# Editing an antibody against a DUF2087 domain

The target, a DUF2087 domain-containing protein from Streptomycetaceae: MSENAATGPRAVTALFPRGRLTAIPRKTARREQVLVHLSETLFERDRDYSEREVNEALLTVHDDFSALRRHLVIGGHLSRTRDGSSYRRGK

The starting antibody Fv: VH: EVQLQESGPGLVKPGGSLSLSCAASGFTFDIYSMSWVRQTPERGLEWVAYINPDGSTKYAPSTVKGRFTVSRDNAKNTLYLQMNSLTSEDTAVYYCAAITPVGGPYLLYWGQGTLVTVSS VL: DIQMTQSPASLSASVGDRVTITCRASENILILLAWYQQKPGKSPKLLVYNAKKLQEGVPSRFSGSGSGTDFSLTISSLQPEDFATYYCQHYRKFPDTFGSGTKLEIK

Predicted starting complex, target first:
């Protein structure tokens, strides 16, 4: 019958009016889609970032960049060194 | 292959009205916020208005007192600008532009522009 | 409103030259700045976003730098097609304002 509307990038980008995330989704599955999307669009693989650089990138999409950063690290999308001096794309 | 095509140029007398349209193709229009930007030699580039996918809007102070209305038809992939009570200060090249869907709001795609002349 | 001051207003240079143009914001805009190129009779085209990120398809001779209030766009080796007017724009808070432009002319 009719297929669902395009999922993935199209579905998640509807959460970004003017390119900014209005709210961090409360449902785990939708939030994971957002976090994957952010890691893929904002951060390069095989590159180190300072916490300041991470915060600045996340600020382009949401005011509560600290919450986004915490979710990204907890979810394994970003990893950081034990001393917190460096971040990079995770798995 | 992204294209934004504004309606053709317009000549209008002061106090008159003009409707602009912008046809979009080559991208998923209904998830992009869209903007109108205008340009004159004297004032340069000025943001005019934007409209989000859900229809919510914002206007620059230069559109004071609600003279301009931005709208969109997602089924037709078309952005509109209704301009009323025009003055010579509204003479400019008007651009249709798409705002980046993530990490913005910078202007990712631009139309070719259309000249609006308000002159007696 | 945040004011964007571009300098120089115009600049003459030769093919092969290294050129840097600057943009200063009247208050901290973090990295929320884009650079656009506009050739005569054409619309602006995005070159750089978020201060330093190069838009897809833009030649690697272009680079952006800066954060806070001071930003620059550098062209490492000018090509004939680079003679144009360059605009910066902030998007920290409304209204999103543009700089007045830097016209880059052939010497």
């Amino acid at each position: 019958m009719s297929e669902n509307a395009a999922t993935g990038p199209r579905a998640v980008t509807a959460l970004f009016p003017r390119g900014r995330l209005t709210a961090i989704p409360r449902k785990t599955a939708r939030r994971e889609q957002v976090l994957v999307h952010l890691s893929e669009t904002l951060f390069e693989r095989d590159r180190d970032y300072s916490e300041r650089e991470v915060n600045e990138a996340l600020l382009t999409v949401h005011d509560d960049f600290s919450a986004l950063r915490r979710h990204l690290v907890i979810g394994g999308h970003l990893s950081r060194t034990r001393d917190g001096s460096s971040y990079r794309r995770g798995k | 292959e992204v294209q934004l095509q504004e309606s053709g140029p317009g000549l209008v007398k002061p106090g008159g009205s003009l409707s602009l349209s912008c046809a979009a193709s080559g991208f998923t229009f209904d998830i992009y916020s869209m903007s109108w930007v205008r340009q004159t030699p004297e004032r340069g580039l000025e943001w005019v208005a934007y409209i989000n996918p859900d229809g919510s809007t914002k206007y620059a102070p230069s559109t004071v007192k609600g003279r301009f209305t931005v709208s969109r038809d997602n089924a037709k992939n078309t952005l509109y600008l209704q301009m009323n009570s025009l003055t010579s200060e509204d003479t400019a090249v008007y651009y249709c532009a798409a705002i980046t869907p993530v990490g913005g709001p910078y202007l990712l795609y631009w139309g070719q522009g259309t000249l609006v002349t308000v002159s007696s | 409103d945040i004011q964007m001051t571009q300098s120089p207003a115009s600049l003459s240079a030769s093919v092969g030259d290294r050129v840097t143009i600057t943009c200063r914001a009247s208050e901290n805009i973090l990295i929320l700045l884009a650079w656009y190129q506009q050739k005569p009779g054409k619309s602006p085209k995005l070159l750089v976003y978020n201060a330093k990120k190069l838009q897809e398809g833009v030649p690697s001779r272009f680079s952006g730098s800066g954060s806070g209030t001071d930003f620059s766009l550098t062209i490492s080796s000018l090509q004939p097609e680079d003679f144009a007017t360059y605009y910066c724009q902030h998007y920290r808070k409304f209204p999103d304002t543009f700089g007045s432009g830097t016209k880059l002319e052939i010497k």

The site combines a target loop, F16 to R20, with the loop residue D63 and the helical residues R10, T13, H37, L38, T41, R52, E56 and L59 to V61. Numbering runs sequentially along each chain, without an antibody numbering scheme.

Every structure and binding effect here comes from computer prediction, and none is measured. Each step edits the template, the best design so far, and is compared with it.

## The heavy-chain loops and their light-chain neighbours

What follows from G to A at position 103 and P to M at position 105, both in heavy-chain CDR-H3? Computed binding goes down sharply. In the template, G103 forms a backbone hydrogen bond with target G19, and P105 rests against target R18. The variant cannot be placed reliably. Glycine and proline both shape loops, so either edit could disturb this one.

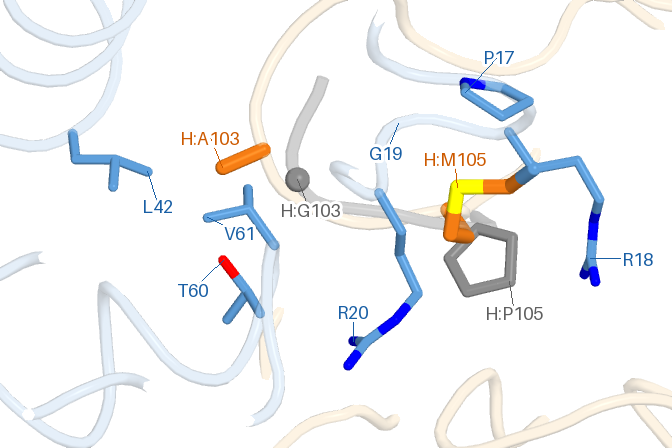
Heavy-chain G to A at 103 and P to M at 105 near target R18, G19 and R20, with old side chains gray, new ones orange and target residues blue. Here and below, any dashes link polar atoms that lie close in one sampled model; a bond that most other predictions lack is treated as absent in the text.

How does the design respond to Y to Q at heavy-chain position 50 with K to Y at light-chain position 53? Predicted affinity decreases. Y50, in CDR-H2, lies against target R18, while K53, in CDR-L2, hydrogen-bonds to the backbone of target L42. The new arrangement is uncertain, and the two effects cannot be separated.

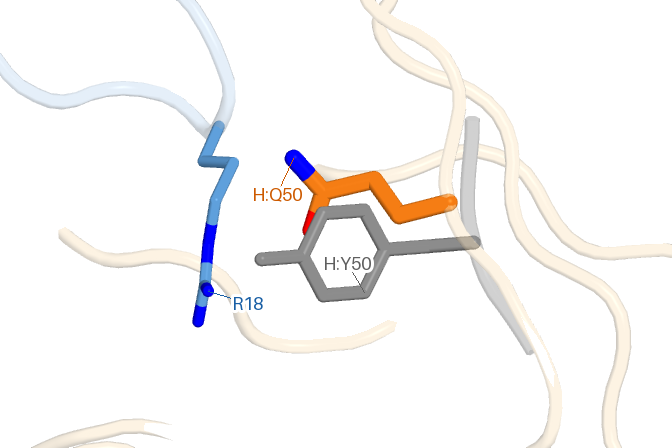
Heavy-chain Y to Q at 50, beside target R18.

What about P to Y at heavy-chain position 105 alone? The modelled interface deteriorates greatly, leaving no dependable pose. A large aromatic side chain may not fit where proline meets target R18, and the backbone also loses proline's restraint.

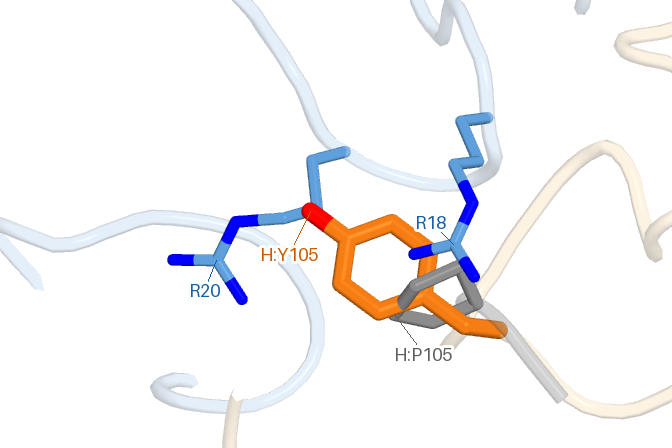
Heavy-chain P to Y at 105, with target R18 and R20.

What does S to F at heavy-chain position 33 do? It is expected to reduce affinity. This CDR-H1 serine touches target R18 and hydrogen-bonds to its backbone. The variant's position is unresolved, but phenylalanine has no hydroxyl and probably crowds the spot.

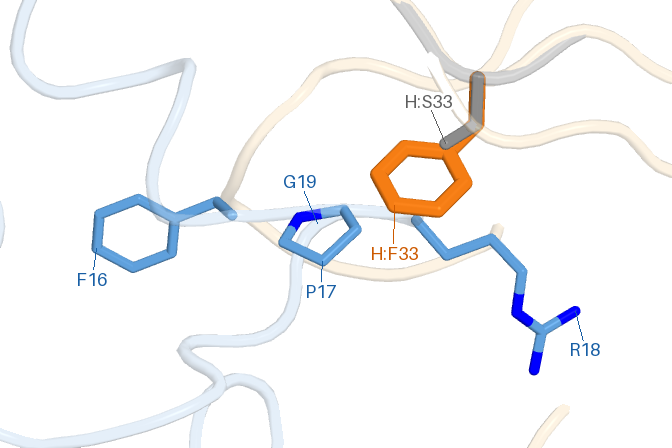
Heavy-chain S to F at 33, laid onto the template's pose, with target F16 to G19.

How do T to M at position 28 and P to I at position 105 fare together in the heavy chain? Computed binding goes down. The edits replace a CDR-H1 contact with target R10 and the proline beside target R18. With no trustworthy structure, neither can be singled out.

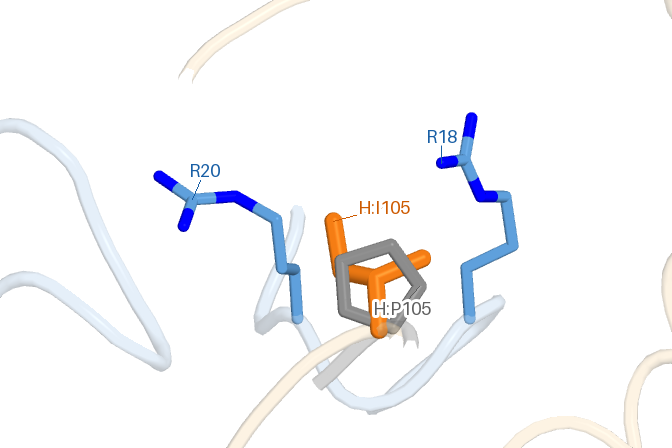
Heavy-chain P to I at 105, near target R18 and R20.

## CDR-L1 and the tip of CDR-H3

What happens with I to Y at light-chain position 31? Predicted affinity decreases. This CDR-L1 isoleucine sits against E56 and T60 on a target helix. Tyrosine may be too long for that space, though the prediction is too uncertain to show a clash.

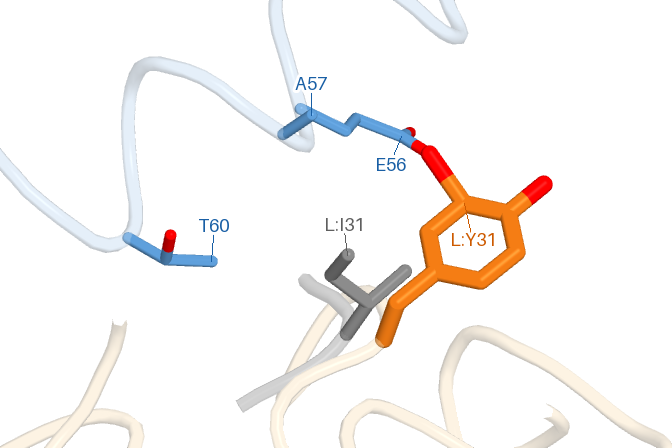
Light-chain I to Y at 31, with target E56, A57 and T60.

And P to G at heavy-chain position 101? The modelled interface deteriorates, and the antibody's placement becomes unclear. P101 touches target T13 in the template. Glycine offers no side chain and may leave CDR-H3 too flexible.

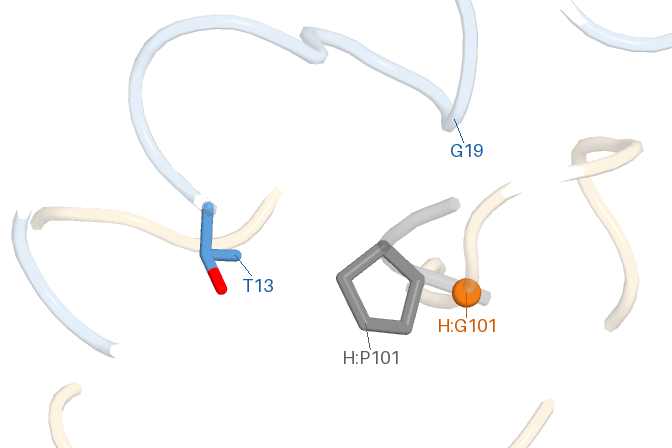
Heavy-chain P to G at 101, with target T13 and G19.

What comes of G to Q at heavy-chain position 104 with F to Y at light-chain position 94? The pair is expected to reduce affinity. G104 only grazes target R18, G19, R20 and T60, and F94, in CDR-L3, just brushes R18. These faint contacts do not explain the result, and the variant has no reliable structure.

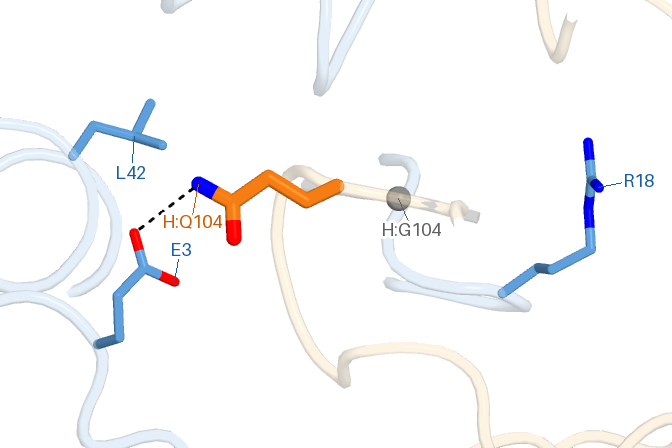
Heavy-chain G to Q at 104, with target E3, R18 and L42.

How does P to I at heavy-chain position 105 behave by itself? Computed binding goes down, again without a settled pose. This edit is thus unfavorable even without methionine at 28. A hydrophobic side chain alone apparently cannot replace proline against target R18.

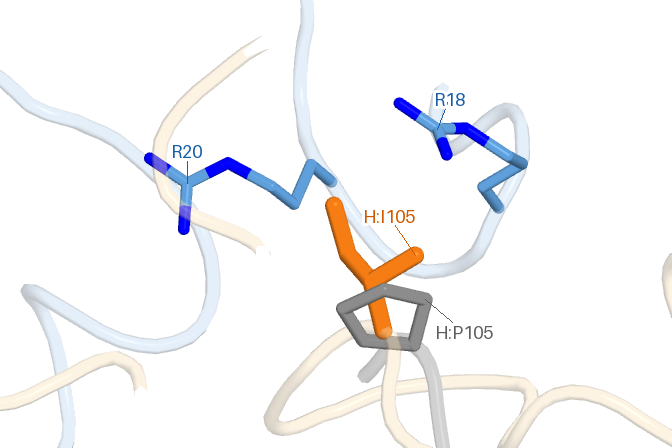
Heavy-chain P to I at 105, with target R18 and R20.

What is the effect of P to A at heavy-chain position 101 with I to L at light-chain position 31? Predicted affinity stays about the same, and the template is kept. Where proline rested on target T13, alanine only skims T13, F16 and G19. Leucine keeps the contact with target E56 but loses T60, while the heavy-chain G104 backbone gains a hydrogen bond to target R20. These changes may offset one another.

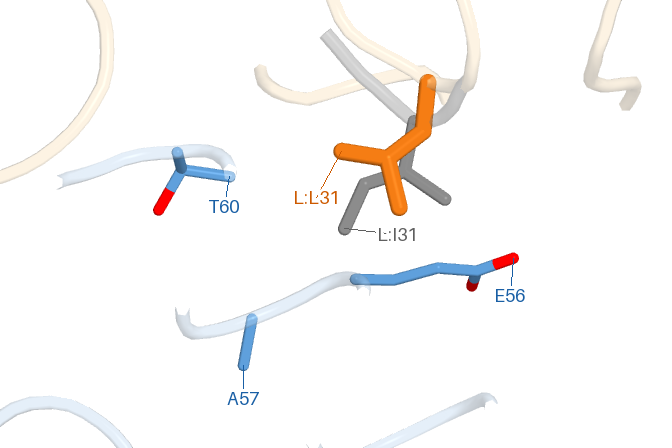
Light-chain I to L at 31, with target E56, A57 and T60.

What about T to W at position 28 and T to Q at position 100, both heavy-chain edits? The modelled interface deteriorates. T28 touches target R10, and T100 pairs its backbone with that of target G19. Larger side chains might disturb either contact, but the variant's geometry is too doubtful to say which.

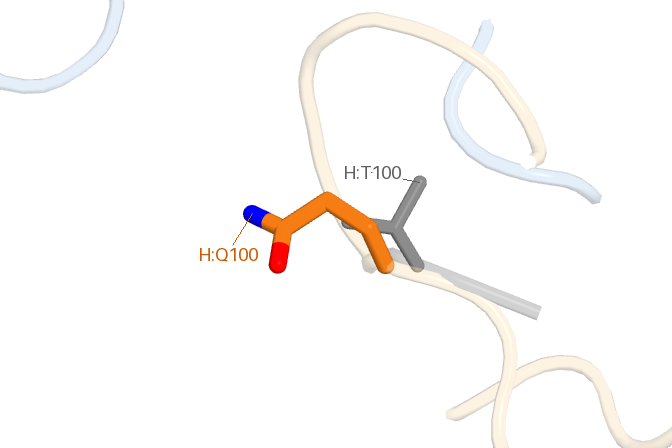
Heavy-chain T to Q at 100, with no target residue close enough to draw.

What does G to I at heavy-chain position 104 bring? It is expected to reduce affinity, and no clear pose emerges. Since glycine makes only glancing contact with the target here, its value may lie in taking little room and letting the loop turn.

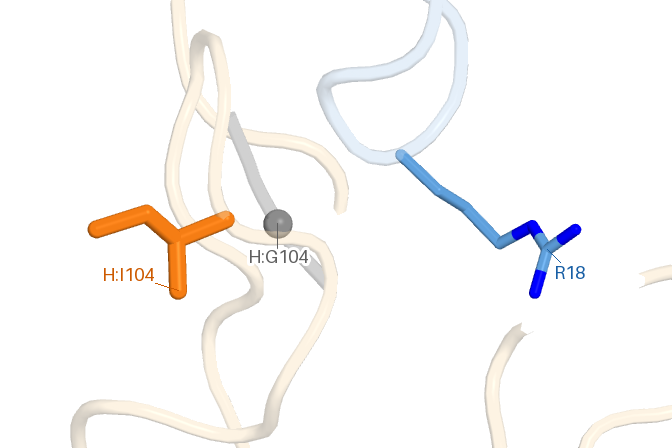
Heavy-chain G to I at 104, near target R18.

How does P to L at heavy-chain position 101 turn out? Computed binding goes up, and this variant becomes the template. Leucine gives up proline's contact with target T13 and only brushes F16 and G19. The backbone of heavy-chain G104, however, gains hydrogen bonds to target R20 and to the backbone of target T60. Replacing proline may let the loop settle differently, without the looseness of glycine. The R20 bond also appears in the alanine variant, so it is unlikely to explain the gain alone.

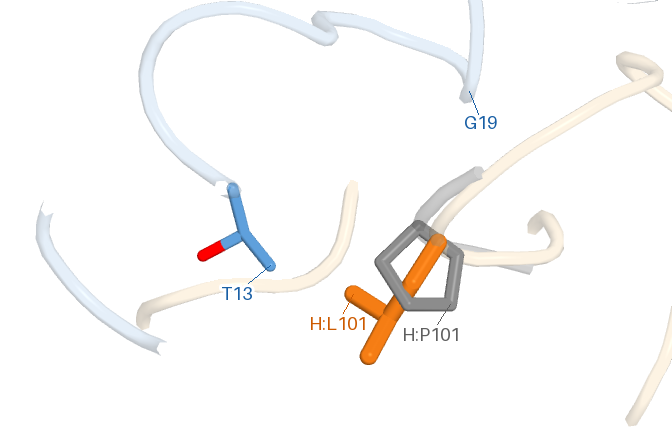
Heavy-chain P to L at 101, with target T13 and G19.

On this template, what follows from I to Y at light-chain position 31? Predicted affinity decreases steeply. Isoleucine here rests on target E56, and the tyrosine variant again cannot be positioned with confidence. The same direction on both templates suggests that the ring fits poorly against this helix.

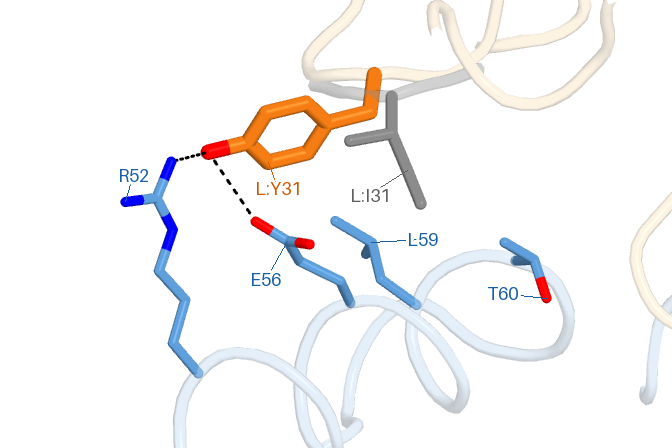
Light-chain I to Y at 31, with target R52, E56, L59 and T60.

## Around target R18 and L59

What happens with P to G at heavy-chain position 105? The modelled interface deteriorates. Glycine scarcely reaches target R18, heavy-chain S33 stops packing against that arginine, and heavy-chain G104 loses its hydrogen bond to target R20. Both larger and smaller replacements fare poorly, which suggests that proline supplies loop shape as well as a close fit.

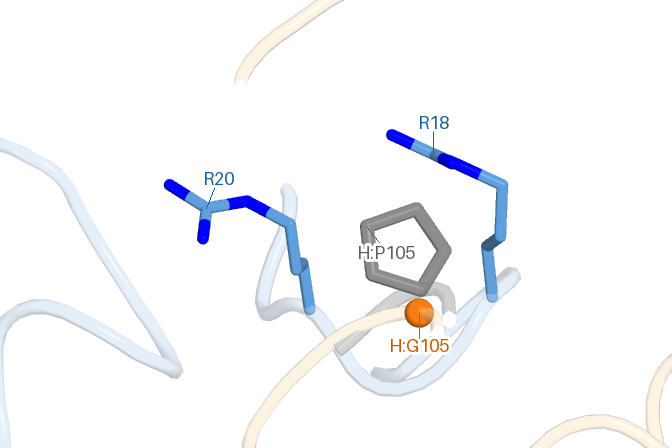
Heavy-chain P to G at 105, with target R18 and R20.

What does Y to D at heavy-chain position 50 do? Predicted affinity increases, and the edit is carried forward. Aspartate keeps tyrosine's contact with target R18 and adds a salt bridge, although the backbone bond between heavy-chain G104 and target T60 disappears. The negative charge probably accounts for the gain. Glutamine, tried earlier alongside another edit, cannot supply it.

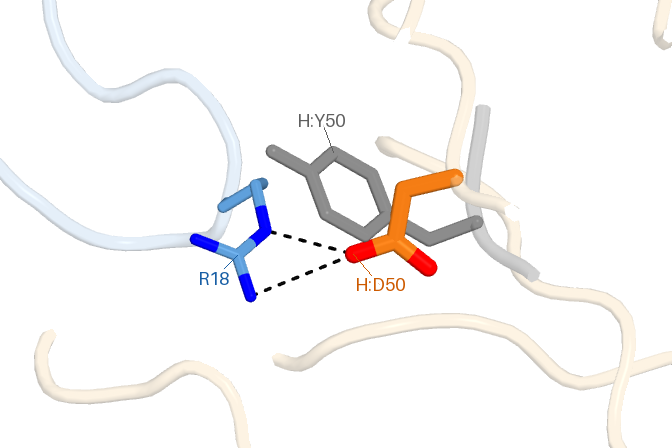
Heavy-chain Y to D at 50, beside target R18.

How do L to E at position 30 and F to L at position 94 fare together in the light chain? They are expected to enhance affinity, and both join the template. Glutamate keeps leucine's contact with target L59, while neighbouring light-chain L32 loses its own. L94 packs against target R18, where phenylalanine has no steady contact. That new packing is a plausible cause, but neither edit is tested alone.

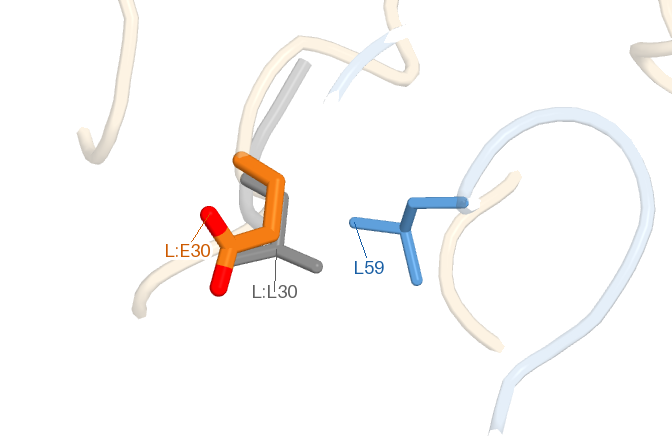
Light-chain L to E at 30, beside target L59.

## The complete interface

The best design overall: VH: EVQLQESGPGLVKPGGSLSLSCAASGFTFDIYSMSWVRQTPERGLEWVADINPDGSTKYAPSTVKGRFTVSRDNAKNTLYLQMNSLTSEDTAVYYCAAITLVGGPYLLYWGQGTLVTVSS VL: DIQMTQSPASLSASVGDRVTITCRASENIEILLAWYQQKPGKSPKLLVYNAKKLQEGVPSRFSGSGSGTDFSLTISSLQPEDFATYYCQHYRKLPDTFGSGTKLEIK

It carries heavy-chain D50 and L101 with light-chain E30 and L94. Its predicted affinity is far higher than the starting design's, and the modelled interface is moderately confident.

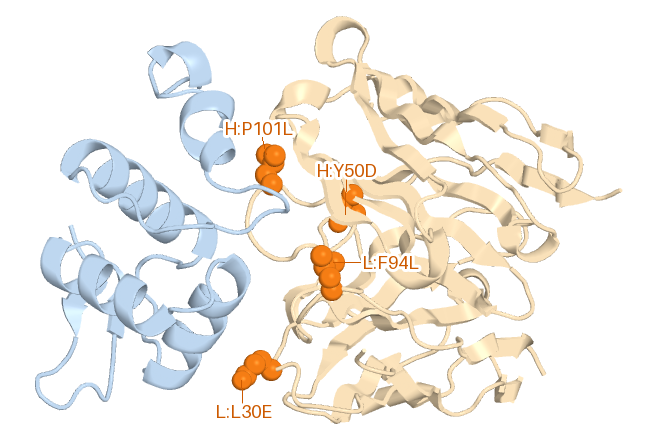
The final complex, with the target pale blue, the binder pale orange and side chains that differ from the start as orange spheres.

The predictions favor surrounding target R18 with acidic and close-fitting side chains. Heavy-chain D50 and light-chain D96 form salt bridges with it. Heavy-chain I99 and P105 and light-chain L94 pack against it, while the small, polar heavy-chain S33 and N52 hydrogen-bond to its backbone.

In CDR-H3, they favor leucine at 101, glycine at 104 and proline at 105. In the final model, the backbone of G103 bonds to target G19, and that of G104 to R20 and once more to T60. Hydrophobic V102 meets target F16 and H37.

On the light chain, aliphatic I31 and L32 cover target E56 and T60, and E30 touches L59. Further salt bridges, untested by any edit, join heavy-chain D30 to target R10 and light-chain R92 to target D63.

The predictions argue against aromatic bulk at heavy-chain 33 or light-chain 31, glycine at heavy-chain 101, a large side chain at heavy-chain 104, and every replacement tried for heavy-chain P105.